Side-chain replacements in a minibinder for a Bacillus CDI immunity protein

The target was a CDI immunity protein domain-containing protein from Bacillus.

Target sequence: MNRILESQQIKESHFPITAFFNVLADSEFLEVIENLSKEVGTAINDVGCTFPCELEPDEESFEGIEFGVIDEEVIVDYPTFYYYLRIACDSYISDFPQYKEKIESLLKVIAQKYNIEEV

Starting binder sequence: PRWLRFRARLSPARLAAFQFIRRRYRRLMRQAGGDPEAKREARRIIGELLQIAARSPDGEPLSELLRRR

Predicted structure:
Amino acid sequence: MNRILESQQIKESHFPITAFFNVLADSEFLEVIENLSKEVGTAINDVGCTFPCELEPDEESFEGIEFGVIDEEVIVDYPTFYYYLRIACDSYISDFPQYKEKIESLLKVIAQKYNIEEV
Amino acid sequence: PRWLRFRARLSPARLAAFQFIRRRYRRLMRQAGGDPEAKREARRIIGELLQIAARSPDGEPLSELLRRR
């Protein structure tokens, strides 16, 4: 079951980030969101993400967050990352409402880190 | 890809499943050429296969499940 619907994808080049959130198993979702709040990337076989702070010294730097799936890569800015993150988290909370407070706490940390206004 | 440095250890069955998905994706994208609708369909198919492979427990007959798609 997809957490992010095709209709919620802003453009086709964002496939790597929607695929990332859609492939996560329910049992690993919280751990991954917690890692994202610490700028720790995740790899799920041929799907994953990288934060700039995780780059080797000989790698070309970038701003934002890089998501990849197979041959596709996209670097999204922090507001775009948060847009998809909130959709995925809201979908997860719908299935697992007992984790709502934990997830909203993590979302707040991320929003504050990137200066994103919340409603 | 940069994110592969964090890849999990893969069983032989999972490695084969993801190699199959990778080959299928590359074939579908070649067949799509520059057609946006065909590319969108290729991504939908591959997203489903990736989800099956990523969420399936160890020991699942992934090659059989993936071929049916």

All structures and outcomes described here were computed, and none was measured.

The first step replaced L with T at binder position 10, a loop residue that grazed target N45. The predicted association seemed to hold, and the parent, meaning the best design so far, was kept. Threonine touched N45 just as lightly, suggesting that little depended on the leucine.

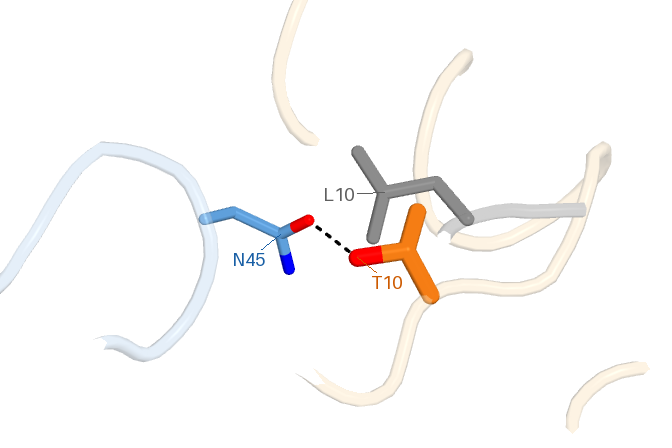
L to T at position 10 beside target N45, with the old side chain gray, the new one orange and target residues blue. In every panel, a dashed line is a polar contact in that particular model; some don't hold up in repeat predictions, and the text doesn't count them.

The next replacement was I to Y at position 46, in the binder's second helix, where isoleucine lightly touched target I70. The variant was modelled as a severely compromised binder and was dropped. It had no reliable placement on the target. The aromatic ring may have been too bulky for the space.

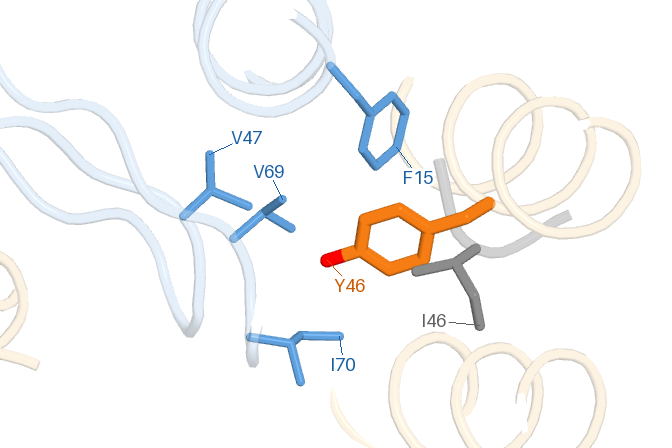
I to Y at position 46, with target F15, V47, V69 and I70.

In the same helix, R to F at position 44 replaced an arginine with no lasting target contact. With this replacement, the binder was expected to underperform the parent, which stayed. Phenylalanine found no partner either, and binder R22 lost contact with target I70. Losing positive charge near an acidic surface may have mattered, but the local contacts offered no explanation.

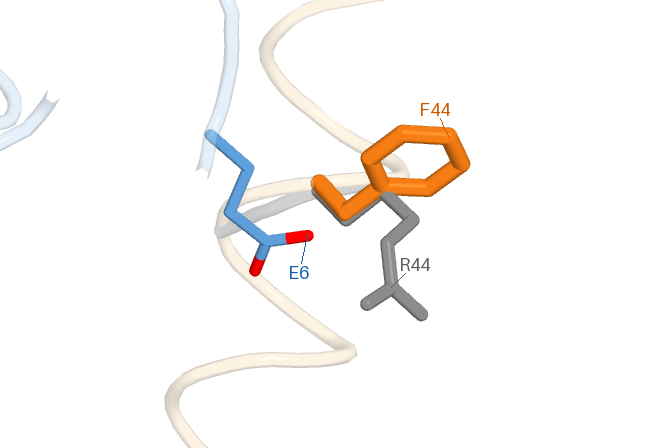
R to F at position 44, with target E6.

Binder R40, also in the second helix, formed a salt bridge with target E6 and lay against target E12. With R to Y at position 40, the predicted association deteriorated, and the change was discarded. Tyrosine rested on E6 and hydrogen-bonded to it, but left E12. Its rigid ring perhaps fitted poorly where a flexible chain had been.

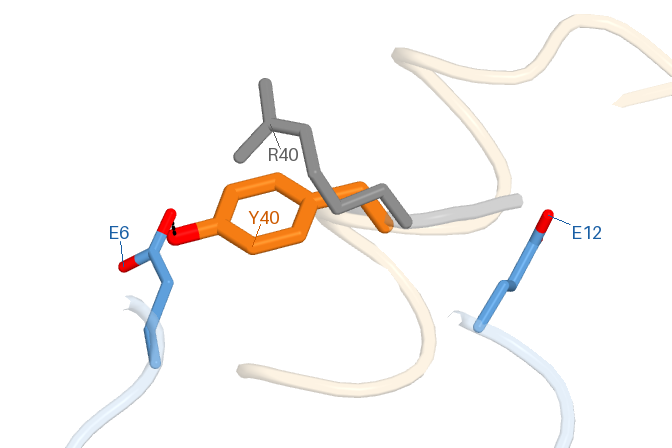
R to Y at position 40, with target E6 and E12.

The following step was Y to Q at position 25, in the first helix. The tyrosine lay across target I70, D71 and E72 and hydrogen-bonded to E72. The variant behaved in the prediction as a far poorer binder and was set aside. No dependable bound arrangement emerged. Glutamine can form hydrogen bonds, but it probably could not replace the ring's broad packing surface.

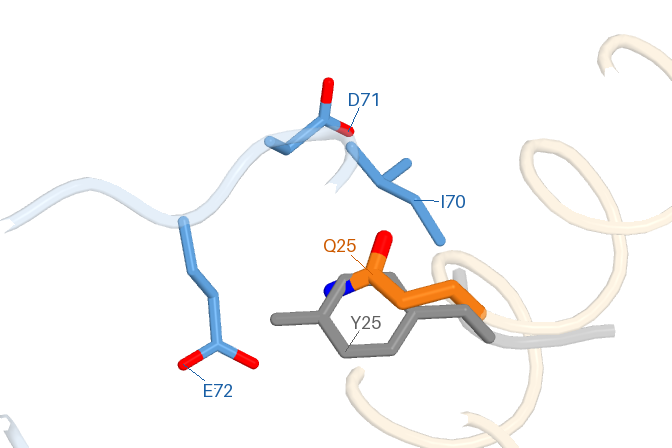
Y to Q at position 25, with target I70, D71 and E72.

A to H at position 8 altered a binder loop residue that just brushed target A43. The variant was expected to track the parent closely and was not adopted. Histidine made no steady contact, while binder W3 lost contacts with target C49 and T50, and binder F6 left target E54. The loop apparently tolerated some rearrangement.

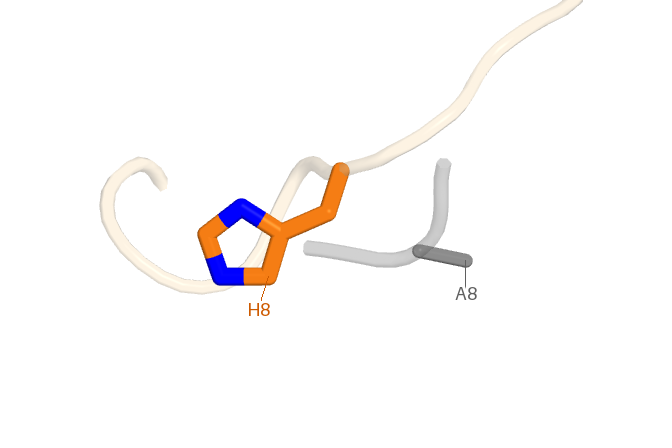
A to H at position 8, with no target residue close enough to be drawn.

At the binder's N terminus, proline made glancing contact with target I70 and E73. With P to R at position 1, the modelled association seemed unchanged, so the parent remained. Arginine found no stable partner, a reminder that a positive charge does not necessarily pair with nearby acids.

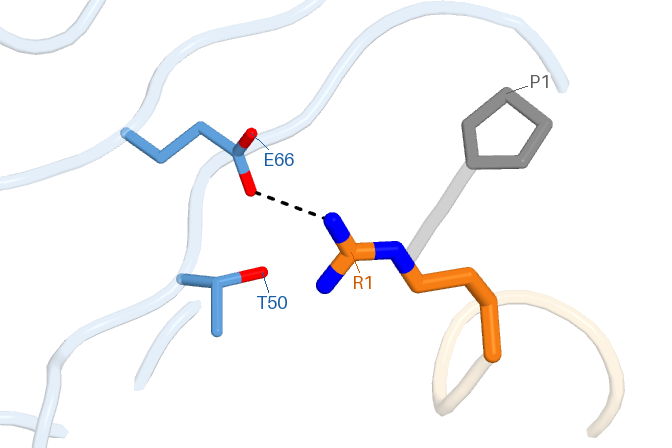
P to R at position 1, with the old binder laid onto the new pose and target T50 and E66 drawn.

Q to A at position 51 shortened a side chain in the second helix. The glutamine hydrogen-bonded to target N2 and to the backbone of target M1 and N22, and rested against target V23. The variant was predicted to be a compromised binder and was rejected. Alanine only skimmed N2 and N22, and binder R55 lost its bond to the backbone of target L24. New contacts from binder A8 and L10 apparently could not offset the loss of the amide's hydrogen bonds.

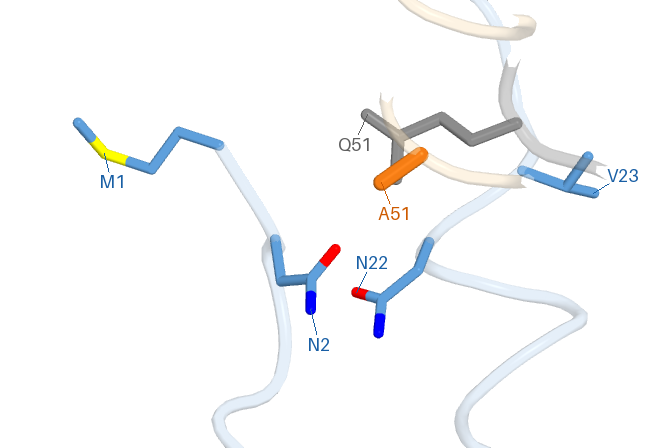
Q to A at position 51, with target M1, N2, N22 and V23.

One helical turn away, binder R55 hydrogen-bonded to the backbone of target M1, N22 and L24 and touched target A25, despite the like charge of target R3 nearby. With R to V at position 55, the binder was expected to fall short of the parent, which was retained. Valine had no lasting contact with the target. Arginine's reach and backbone bonds were probably worth more than relief from any repulsion.

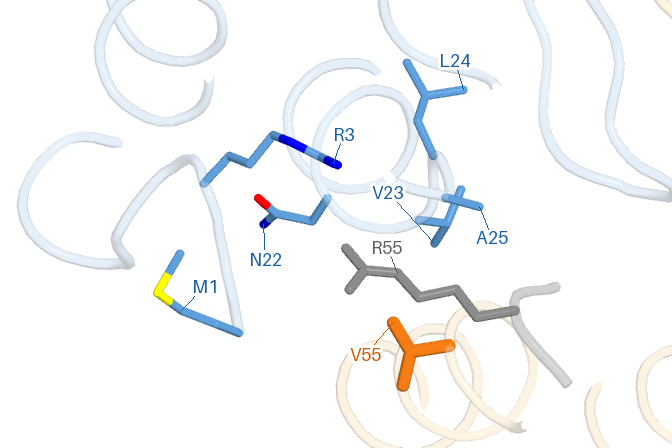
R to V at position 55, with target M1, R3, N22, V23, L24 and A25.

The next step made R to K at position 2, where the loop arginine lay against target F62 and formed a salt bridge with target E66. The predicted association held steady, and the parent stayed. Lysine preserved the bridge while settling against target T50 and L55, so either long, positive side chain seemed adequate.

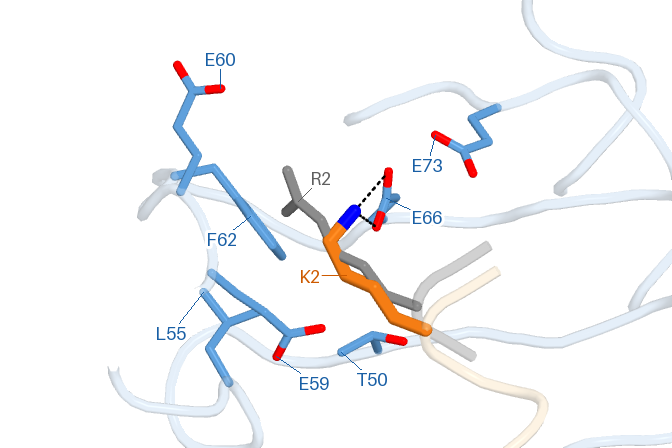
R to K at position 2, with target T50, L55, E59, E60, F62, E66 and E73.

I to R at position 46 returned to the isoleucine that grazed target I70. The variant was modelled as a greatly weakened binder and was discarded. As with tyrosine, no trustworthy complex was obtained. Both results suggested a confined site suited to a compact hydrophobic residue, perhaps one that also supported the binder's own fold.

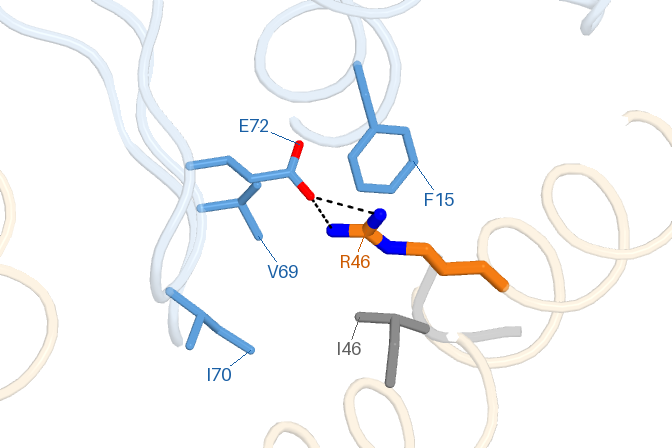
I to R at position 46, with target F15, V69, I70 and E72.

In the first helix, R to H at position 26 changed a residue that formed a salt bridge with target D71. The variant was expected to match the parent and was not carried forward. Histidine hydrogen-bonded to D71 instead, while a few contacts shifted elsewhere. A polar partner seemed sufficient here, even without a full charge.

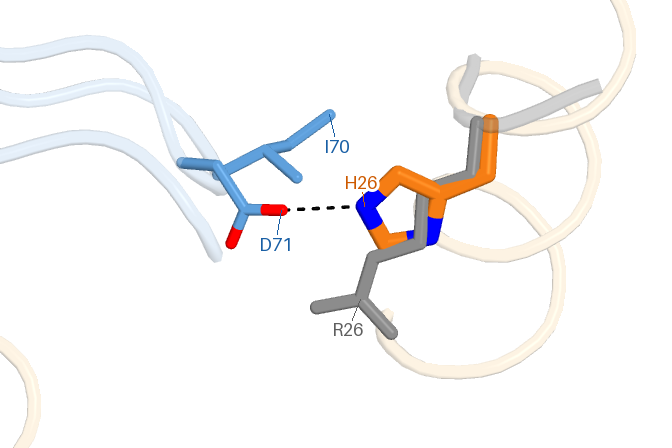
R to H at position 26, with target I70 and D71.

Binder R43, in the second helix, formed salt bridges with target E12 and E72 and leaned against target F15. With R to E at position 43, the predicted association deteriorated sharply, and the parent was kept. The variant could not be placed with confidence. Putting a carboxylate between the target's glutamates probably turned attraction into repulsion.

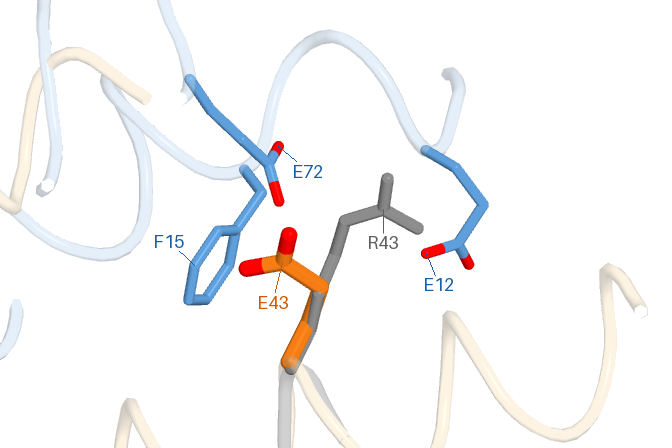
R to E at position 43, with the variant laid onto the earlier design's pose and target E12, F15 and E72 drawn.

R to M at position 40 revisited the arginine that paired with target E6 and touched target E12. The variant was computed to be equivalent to the parent, which remained in place. Methionine lay against E6, and binder R43 added packing against E12. The salt bridge thus appeared dispensable, and tyrosine's earlier setback more likely reflected shape than lost charge.

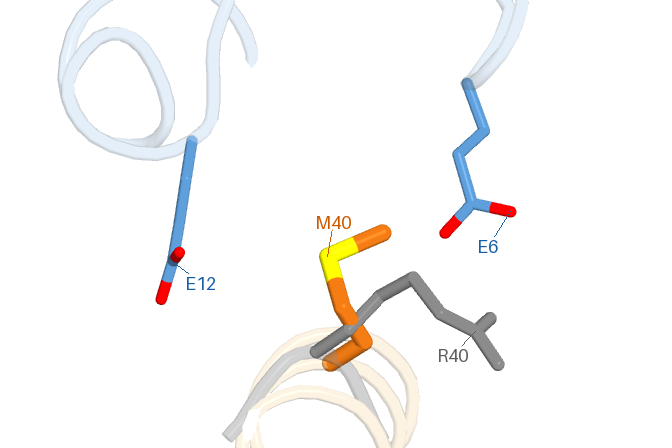
R to M at position 40, with target E6 and E12.

F to H at position 6 changed a binder loop residue that rested against target E54. With this replacement, the binder was expected to outbind the parent, and it became the new parent. Histidine hydrogen-bonded to E54 and fitted against target G41 and T42. Nearby, binder R2 gained a backbone hydrogen bond with target T50, while binder W3 gained a backbone-to-backbone bond with target C49 and contact with target E66. A smaller, polar ring probably suited the glutamate better and helped seat the loop along the target's strand.

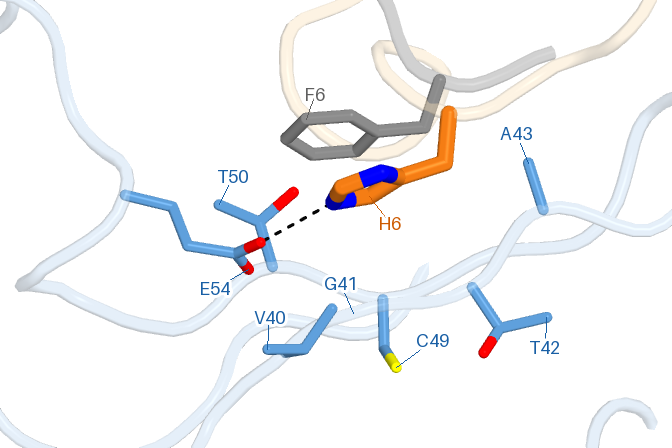
F to H at position 6, with target V40, G41, T42, A43, C49, T50 and E54.

With H6 in place, the next replacement was R to H at position 22, in the first helix. The arginine formed a salt bridge with target D46 and touched target I70. The predicted association weakened, and the change was dropped. Histidine kept the I70 contact but lost the bridge, and binder Y25 lost contact with target D71. Unlike position 26, this site seemed to need arginine's length or charge.

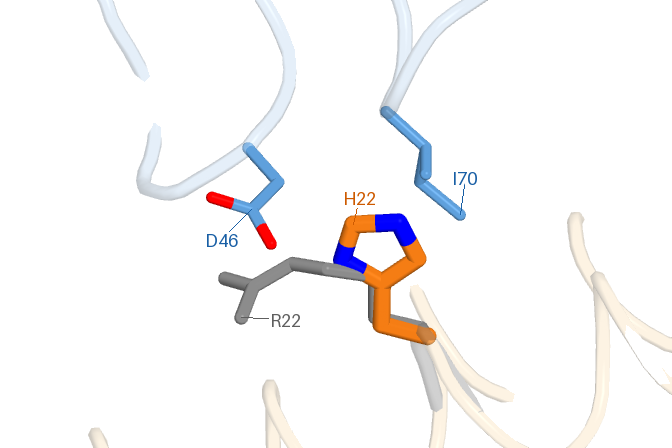
R to H at position 22, with target D46 and I70.

F to M at position 18, also made on the H6 parent, altered a first-helix residue lying against target N45 and D46. The variant was modelled as an improved binder and was adopted. Methionine touched the same residues, and binder W3 lost its contact with D46. A flexible chain may have fitted this polar loop more comfortably, although the contacts alone did not explain the gain.

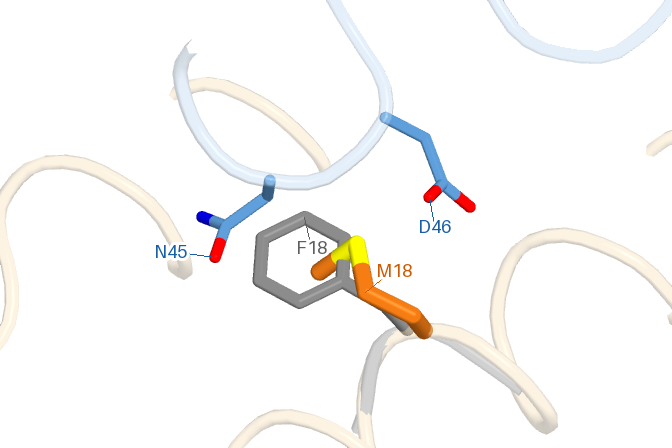
F to M at position 18, with target N45 and D46.

The best design overall carried F to H at position 6 and F to M at position 18. It was predicted to bind far better than the starting design, with a confidently modelled interface.

Final binder sequence: PRWLRHRARLSPARLAAMQFIRRRYRRLMRQAGGDPEAKREARRIIGELLQIAARSPDGEPLSELLRRR

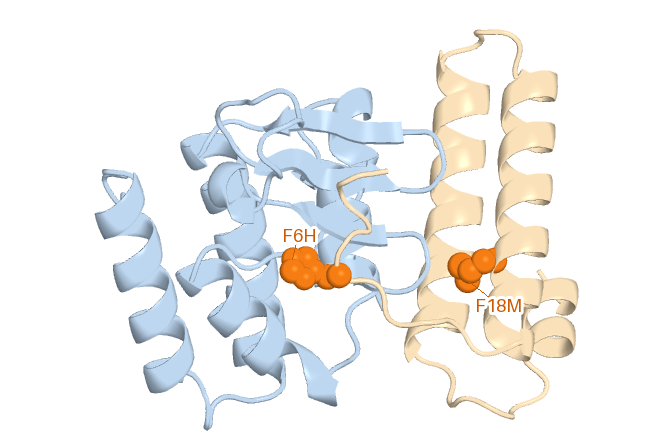
The whole final complex, with the target pale blue, the binder pale orange and the side chains that differ from the start as orange spheres.

The predictions favored a binder that met this target's acids with well-placed arginines: R43 between target E12 and E72, and R22 at target D46. They also favored the ring of Y25 across target I70 to E72, and long hydrogen-bond donors, Q51 and R55, at the target backbone around M1 and N22. Position 46 did best with a compact hydrophobic residue, position 6 with a polar ring beside target E54, and position 18 with flexible methionine. Binder W3 lay across the target's strands, though it was never varied.

Positions 1, 8 and 10 tolerated the replacements tried, as did position 2 with lysine, 26 with histidine and 40 with methionine. The predictions disfavored an acid at 43, larger side chains at 46, aromatic rings at 40 and 44, loss of the ring at 25, and shorter side chains at 22, 51 and 55.